# Fitting a helical minibinder to peptide deformylase

The site on this peptide deformylase from Actinomycetota posed a problem of mixed chemistry. Its largely helical surface set alanines and other aliphatic residues among glutamates, glutamines and arginines, so a binder had to cover nonpolar patches while leaving the neighbouring polar groups either solvated or paired.

Target sequence: MADVETHQESPQIEAAADARRRAALQAIRQWGDPVLKTRARDVTVFDQALREELDVMGQLMHDARGVGLAANQVGTLHRVLVYAVDGGEGPVRSLVNPEIEWRGDEVEVGQEGCLSLPGVGVDVERTVHLRVRAQDGFGESIVIEASGFEARIIQHEMDHLDGVLILDRAARDQRKQALRSLRAAIGDAA

Starting minibinder, 83 residues: HNPTPAEKQLERLLRDSITIVEWFLRVLRSARQANQEQLEANKGGGDPEENRMIADAIAWLSRKIRGYQRILRGFQSALRAVQ

Folding the sequences together gives this model.
Amino acid sequence: MADVETHQESPQIEAAADARRRAALQAIRQWGDPVLKTRARDVTVFDQALREELDVMGQLMHDARGVGLAANQVGTLHRVLVYAVDGGEGPVRSLVNPEIEWRGDEVEVGQEGCLSLPGVGVDVERTVHLRVRAQDGFGESIVIEASGFEARIIQHEMDHLDGVLILDRAARDQRKQALRSLRAAIGDAA
Amino acid sequence: HNPTPAEKQLERLLRDSITIVEWFLRVLRSARQANQEQLEANKGGGDPEENRMIADAIAWLSRKIRGYQRILRGFQSALRAVQ
Repeated sequence: MADVETHQESPQIEAAADARRRAALQAIRQWGDPVLKTRARDVTVFDQALREELDVMGQLMHDARGVGLAANQVGTLHRVLVYAVDGGEGPVRSLVNPEIEWRGDEVEVGQEGCLSLPGVGVDVERTVHLRVRAQDGFGESIVIEASGFEARIIQHEMDHLDGVLILDRAARDQRKQALRSLRAAIGDAA
Repeated sequence: HNPTPAEKQLERLLRDSITIVEWFLRVLRSARQANQEQLEANKGGGDPEENRMIADAIAWLSRKIRGYQRILRGFQSALRAVQ
């Protein structure tokens, strides 16, 4: 659904916000970049640099109008991800060294896109219910019981940490169509 | 001069934007430094295809760094105009 701006911001604020969004989109690594196929490494040091990375990732995700972002997508190869709760409207949650502790039996197919694959939407089967163990930016253990859309986002972002893209999970026909679209976009940019 | 609410909002947006771009420049420069060090360590003995990939990464990172330096200067200029 396209957003319709109904409030009037000053022209200078709108221009700065647009420039910030464009800068955020440029920070996100795109299809073809080897970093997207690289396994991220465990975080072993919980310092201010980590917390700054998490804060910046949350801001980049918001500015790019994404609902989730993994460190691979910004070129830092740490096992960290951020996502917005409440269907993308809620606060940002950060997970460091996430692991799926438990999976329910129920699965659901849903359409997914990716900030690193602009214009691509594919159907992906995900587990509906999860328990995820992770750490926060201070290294403290956290456990999240996630279902539905939240579980879908977490699984999507955890795939990034393992170098797995939604194209790797798509059915053959959708994968072929998505690849044609991405190659055409790259050819136009060239 | 007492800044208006709109001017305060703009200043905050620009300062936050500068912080984000500066962070990303640090990430890009760190990655370029690591690749430059690897290429220097390989001098005279590394796999030629690996060395070519490292050189390509350095070139790509250098282009991204220049692009973000331009973006940073734009935000800094806009911030000076509000102050």

Nothing was measured in a laboratory: every structure and outcome was a computed prediction. Each mutant carried two changes to the binder and was compared with its parent, the best design so far, called the reference.

## 1. p.Gln9Phe and p.Leu10Ser

The predicted interaction with the target suffered badly with p.Gln9Phe and p.Leu10Ser. On the binder's first helix, Gln9 had hydrogen-bonded to target Glu9, while Leu10 lay against target Gln12 and Ile13. The mutant could not be placed reliably. Phenylalanine cannot make that hydrogen bond and serine offers little nonpolar surface, so either could have been responsible.

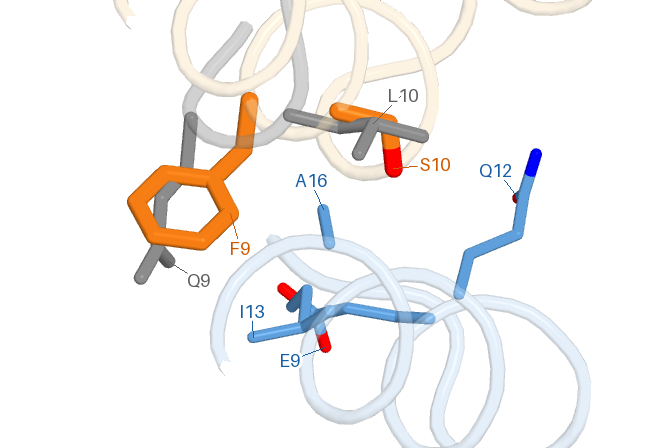
The p.Leu10Ser and p.Gln9Phe changes, with old side chains in gray, new ones in orange, and target Glu9, Gln12, Ile13 and Ala16 in blue. Only one of the repeated predictions is pictured each time, with dashes for its possible hydrogen bonds; the text goes by what most predictions agree on, which may be fewer bonds.

## 2. p.Phe24Met and p.Phe75Leu

Given p.Phe24Met and p.Phe75Leu, the mutant was expected to fall far short of the reference in binding. Phe24, on the first helix, had rested on target Ala27, and Phe75, on the second, on target Ala19 and Arg20. With both rings gone, no convincing complex emerged, and their contributions could not be separated.

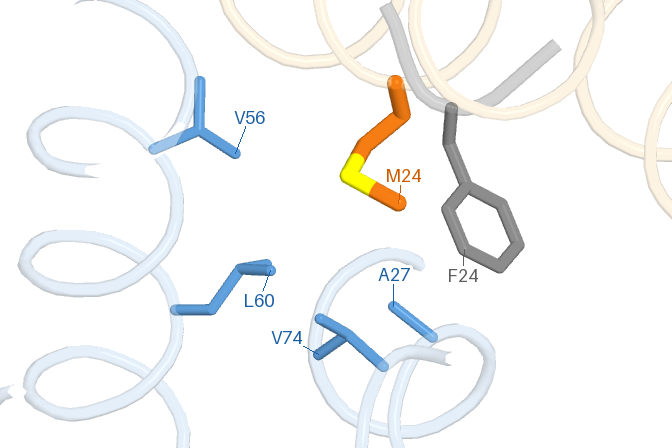
The p.Phe24Met change beside target Ala27, Val56, Leu60 and Val74.

## 3. p.Lys64Gln and p.Tyr68Phe

When it came to p.Lys64Gln and p.Tyr68Phe, modelled binding got much better. On the second helix, residue 64 only grazed target Gln26, whether lysine or glutamine. Binder Tyr68 had contacted target Ala23, Gln26 and Ala27 and hydrogen-bonded to their backbone, whereas Phe68 kept just the packing on Gln26 and Ala27. Perhaps those bonds had not repaid the cost of desolvating the hydroxyl, though removing the lysine's charge may also have helped. This mutant became the reference.

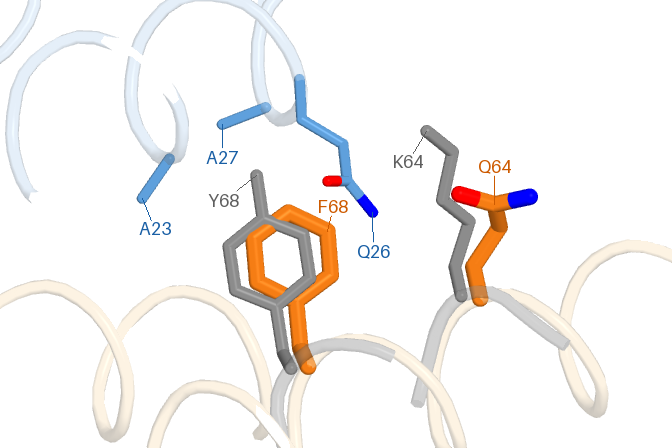
The p.Tyr68Phe and p.Lys64Gln changes with target Ala23, Gln26 and Ala27.

## 4. p.Asp16Tyr and p.Ile20Ala

Once p.Asp16Tyr and p.Ile20Ala were made, recognition of the target was predicted to deteriorate sharply. Midway along the first helix, Asp16 had only brushed target Arg20, but Ile20 had sat against target Gln59 and Leu60. No dependable binding mode remained. Alanine probably left a hollow, and the bulky tyrosine may have added crowding.

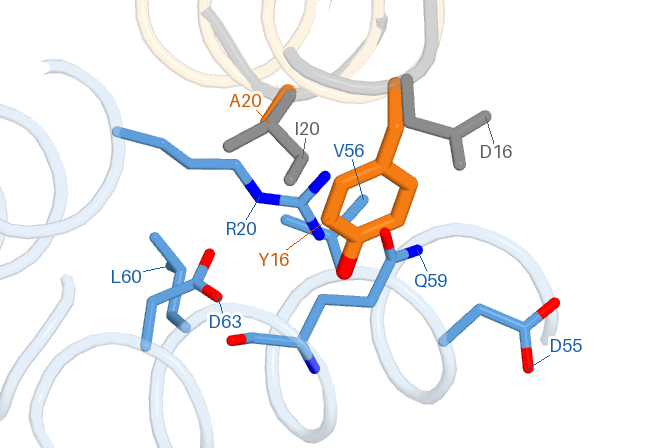
The p.Ile20Ala and p.Asp16Tyr changes, laid onto the reference pose near target Arg20, Gln59 and Leu60.

## 5. p.Ile71Leu and p.Phe75Tyr

Within the binder, p.Ile71Leu and p.Phe75Tyr greatly decreased predicted affinity. On the second helix, Ile71 had been at the fringe of target Ala23 and Gln26, and Phe75 had covered target Ala19 and Arg20. Conservative as both changes looked, the mutant's placement was uncertain. A buried hydroxyl or altered branching could have spoiled the fit.

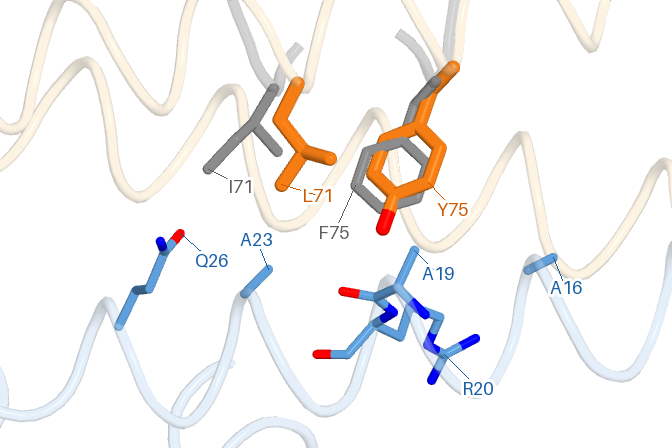
The p.Phe75Tyr and p.Ile71Leu changes facing target Ala19, Arg20, Ala23 and Gln26.

## 6. p.Val27His and p.Trp60Gln

Together, p.Val27His and p.Trp60Gln appeared to impair modelled binding. Binder His27 kept valine's contact with target Thr76 and added a hydrogen bond to the backbone of target Gly75. Binder Trp60, however, had lain against target Arg29, whereas Gln60 scarcely reached target Asp33. Elsewhere, binder Ile71 gained contact with target Ala23, and binder Gln9 lost its hydrogen bond. Losing the broad indole face plausibly outweighed the gains.

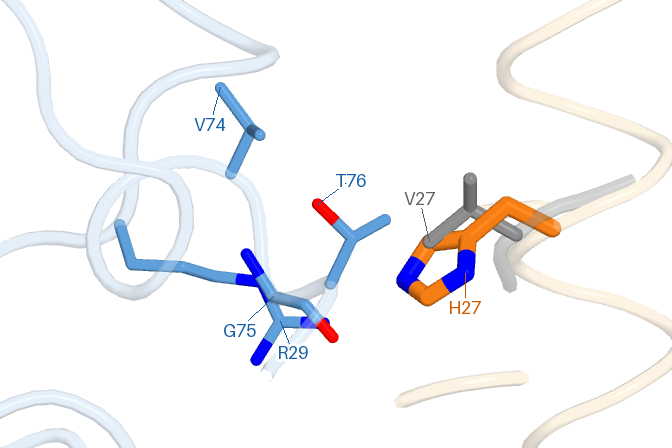
The p.Val27His change among target Arg29, Val74, Gly75 and Thr76.

## 7. p.Phe24Glu and p.Phe75Leu

The computed interaction suffered heavily under p.Phe24Glu and p.Phe75Leu. In the reference, binder Phe24 touched target Ala27 and Val74, unpromising surroundings for a carboxylate, and binder Phe75 met target Ala19 and Arg20. As in the earlier mutant carrying Leu75, no trustworthy arrangement was found, so the glutamate could not take the blame alone.

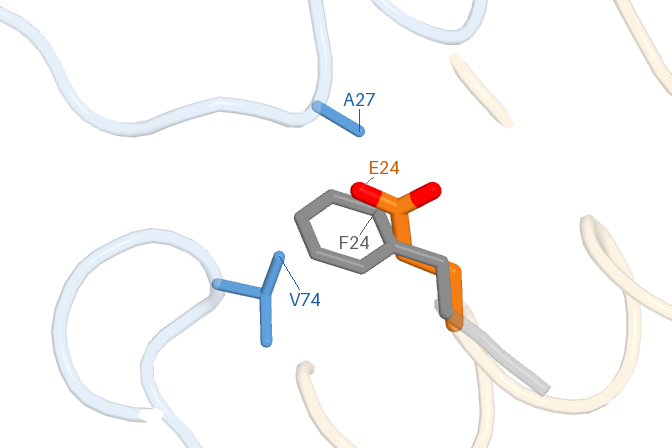
The p.Phe24Glu change, superimposed on the reference pose by target Ala27 and Val74.

## 8. p.Trp60Tyr and p.Phe68Lys

With p.Trp60Tyr and p.Phe68Lys, the mutant was expected to bind far less well than the reference. Two second-helix rings had been engaged, Trp60 with target Arg29 and Phe68 with target Gln26 and Ala27. The new complex was poorly defined. Lysine would bring charge to a place that had suited a nonpolar ring, and tyrosine offers less surface than tryptophan.

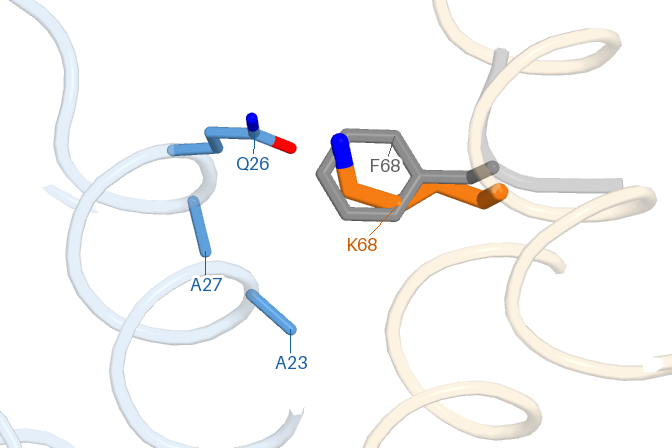
The p.Phe68Lys change opposite target Ala23, Gln26 and Ala27.

## 9. p.Val27Asn and p.Phe75Ala

As for p.Val27Asn and p.Phe75Ala, predicted binding got much worse. Binder Val27 had leaned on target Thr76, and binder Phe75 on target Ala19 and Arg20. The mutant's contacts could not be assigned, but a polar amide and a lone methyl group presumably gave up packing in separate parts of the interface.

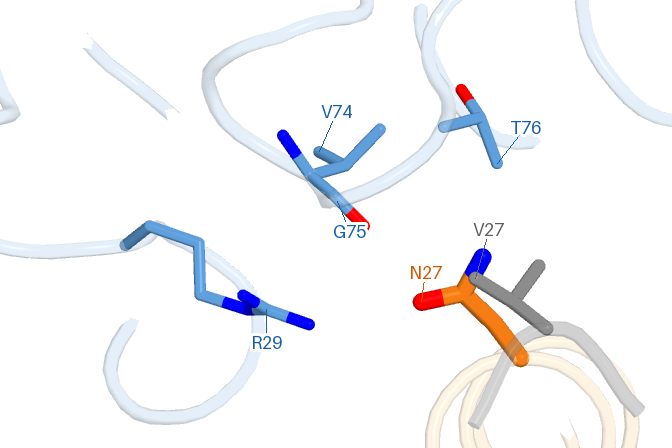
The p.Val27Asn change near target Arg29, Val74, Gly75 and Thr76.

## 10. p.Leu10Trp and p.Arg26Lys

With p.Leu10Trp and p.Arg26Lys in place, modelled recognition deteriorated severely. Binder Leu10 had fitted against target Gln12 and Ile13, and binder Arg26 had formed a salt bridge with target Glu52. No secure placement survived. Tryptophan may have been too large, while lysine, though still positive, lacks arginine's reach and hydrogen-bonding geometry.

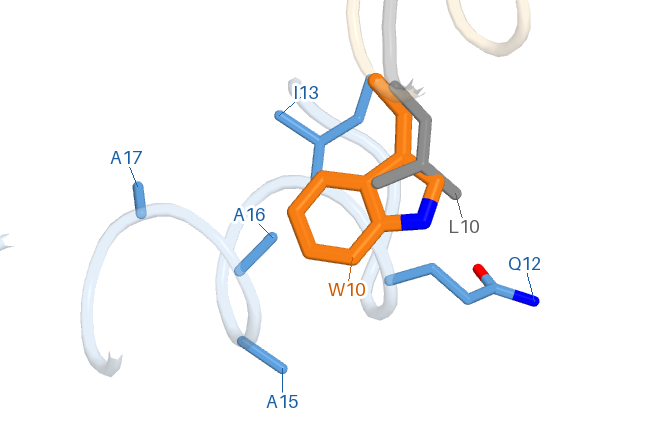
The p.Leu10Trp change, overlaid on the reference pose with target Gln12, Ile13 and Ala16.

## 11. p.Gln9Glu and p.Phe24Met

The p.Gln9Glu and p.Phe24Met changes increased the binder's predicted affinity. Binder residue 9 stayed against target Ile13 but lost its hydrogen bond to target Glu9, and binder Met24 retained target Ala27 but not Val74. These losses did not explain the improvement, although flexible methionine might have settled in more easily than a rigid ring. Both changes entered the reference.

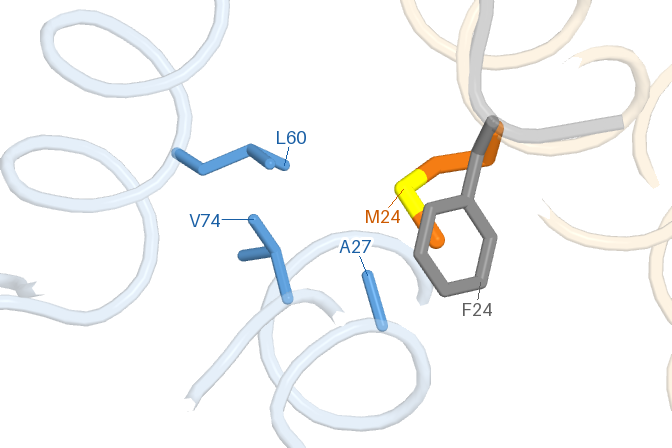
The p.Phe24Met change alongside target Ala27, Leu60 and Val74.

## 12. p.Asp16Ile and p.Ser17Glu

In the prediction, p.Asp16Ile and p.Ser17Glu appeared to impair binding greatly. Both original residues had made only glancing contact with target Arg20, and Asp16 also with target Gln59. Glutamate might have paired with that arginine, yet no credible complex formed. Such light contacts left the loss unexplained, though room at binder position 17 may have been limited.

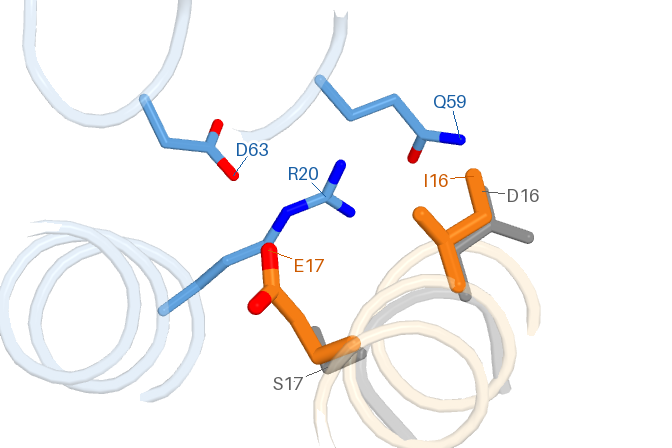
The p.Ser17Glu and p.Asp16Ile changes, laid onto the reference pose beside target Arg20, Gln59 and Asp63.

## 13. p.Leu10Val and p.Phe68Arg

The modelled interaction suffered greatly with p.Leu10Val and p.Phe68Arg. Binder Leu10 had reached target Gln12 and Ile13, and binder Phe68 target Gln26 and Ala27, but the mutant's position was unresolved. Valine is shorter and less comfortable in a helix, and arginine, like lysine before it, may have been costly to bury.

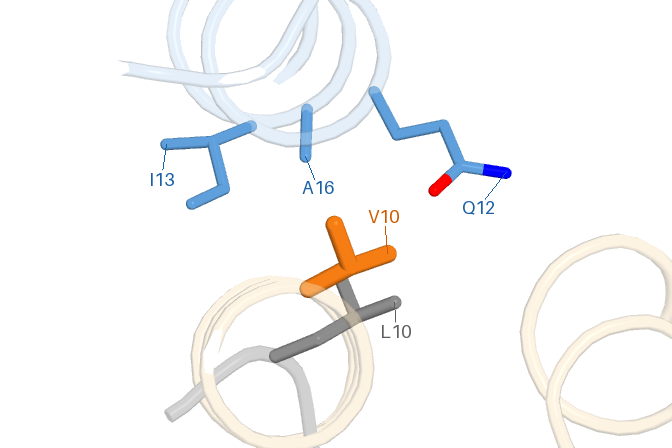
The p.Leu10Val change next to target Gln12, Ile13 and Ala16.

## 14. p.Trp23His and p.Ile71Trp

Given p.Trp23His and p.Ile71Trp, binding was expected to fall far below that of the reference. Binder Trp23 had spanned target Glu52, Glu53, Val56, Val74 and Thr76, while binder Ile71 met target Ala23. There was no reliable complex to inspect. Histidine probably covered too little of that broad patch, and the new tryptophan may have crowded the opposing helix.

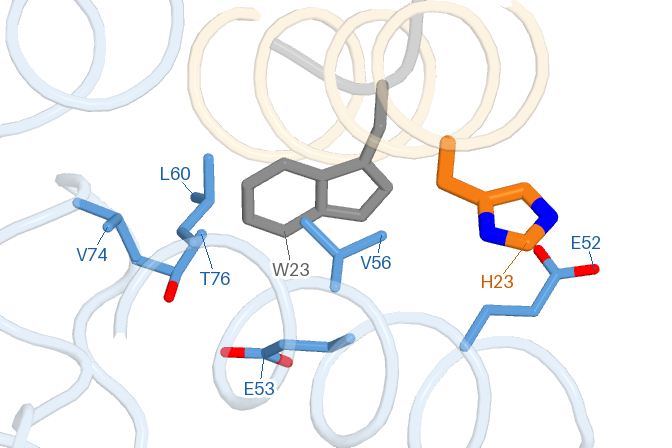
The p.Trp23His change amid target Glu52, Glu53, Val56, Val74 and Thr76.

## 15. p.Leu13Tyr and p.Met24Phe

In the case of p.Leu13Tyr and p.Met24Phe, computed binding got far worse. Binder Tyr13 preserved leucine's packing on target Ala16, Ala17 and Arg20 and added a hydrogen bond to that arginine, which binder Ile20 now also touched. Binder Phe24 reached target Val56 and Leu60 as well as Ala27. The added contacts did not account for the result; the two rings may have imposed a strained fit.

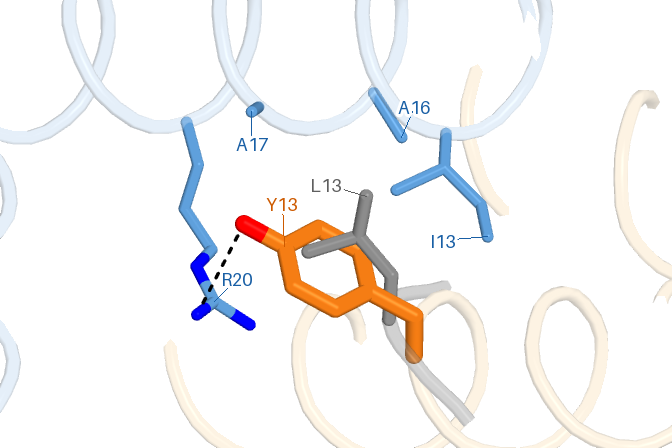
The p.Leu13Tyr change with target Ile13, Ala16, Ala17 and Arg20.

## 16. p.Glu9Gln and p.Ala31Glu

Once p.Glu9Gln and p.Ala31Glu were introduced, recognition was predicted to improve. The restored binder Gln9 regained its hydrogen bond to target Glu9. Farther along the first helix, where Ala31 had made no lasting contact, Glu31 formed a salt bridge with target Arg29. Relief of like-charge repulsion, the new ion pair, or both could have helped. This mutant became the reference.

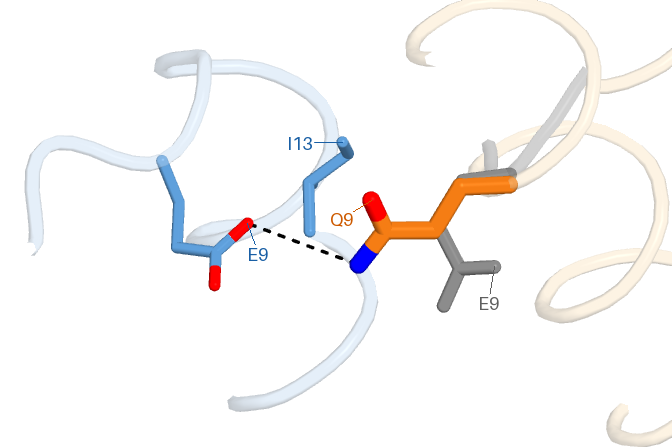
The binder's p.Glu9Gln change facing target Glu9 and Ile13.

## 17. p.Thr19Arg and p.Arg26Phe

Within the binder, p.Thr19Arg and p.Arg26Phe left predicted affinity about the same. Binder Thr19 had hardly met target Glu52, whereas Arg19 formed salt bridges with it and with target Asp55. Binder Phe26 lost the old bridge and found no steady partner. Binder Trp23 also left target Glu52, and binder Ser17 settled against target Arg20. One arginine may have compensated for the other, and the reference was retained.

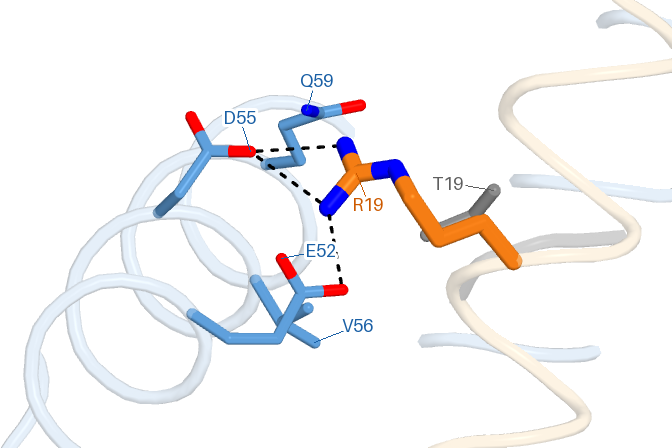
The p.Thr19Arg change near target Glu52, Asp55, Val56 and Gln59.

## 18. p.Asp16Thr and p.Ile71Ala

The pair p.Asp16Thr and p.Ile71Ala appeared to have essentially no effect on modelled binding. Binder Thr16 turned a marginal contact with target Arg20 into a hydrogen bond, while binder Ala71 gave up the packing on target Ala23. Either the effects cancelled or both were small, and neither change was kept.

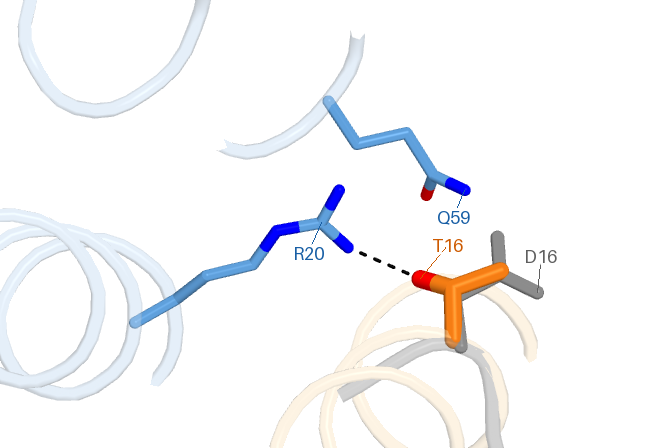
The p.Asp16Thr change beside target Arg20 and Gln59.

## The best design and what the target wanted

Mutant 16 was the best overall, with predicted binding far better than that of the start. It carried p.Phe24Met, p.Ala31Glu, p.Lys64Gln and p.Tyr68Phe.

Final sequence: HNPTPAEKQLERLLRDSITIVEWMLRVLRSERQANQEQLEANKGGGDPEENRMIADAIAWLSRQIRGFQRILRGFQSALRAVQ

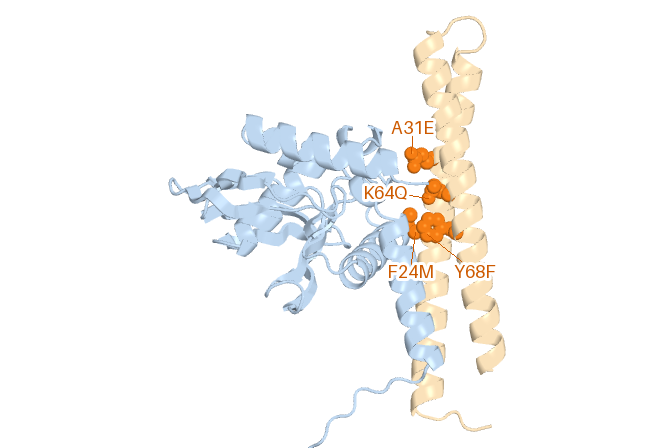
The whole final complex, with the target pale blue, the binder pale orange, and side chains that differ from the start as orange spheres.

The predictions favored a largely hydrophobic face built from two helices. On the binder's first helix, this meant medium-sized aliphatic side chains at Leu10, Leu13 and Ile20, a broad ring at Trp23, and nonpolar Met24 and Val27. On the second, it meant Trp60 against target Arg29 and plain phenyl rings at positions 68 and 75, along the target's alanine-rich helix.

Around that face, they favored matched polar partners: binder Gln9 for target Glu9, binder Glu31 for target Arg29, and an arginine at binder position 26, or perhaps 19, for target Glu52.

Because changes came in pairs, these individual preferences remained inferences. With that caution, the predictions argued against shrinking the main hydrophobic anchors, placing charge at binder positions 24 or 68, introducing large rings at 10, 13 or 71, and counting on an extra hydrogen bond to make up for lost packing.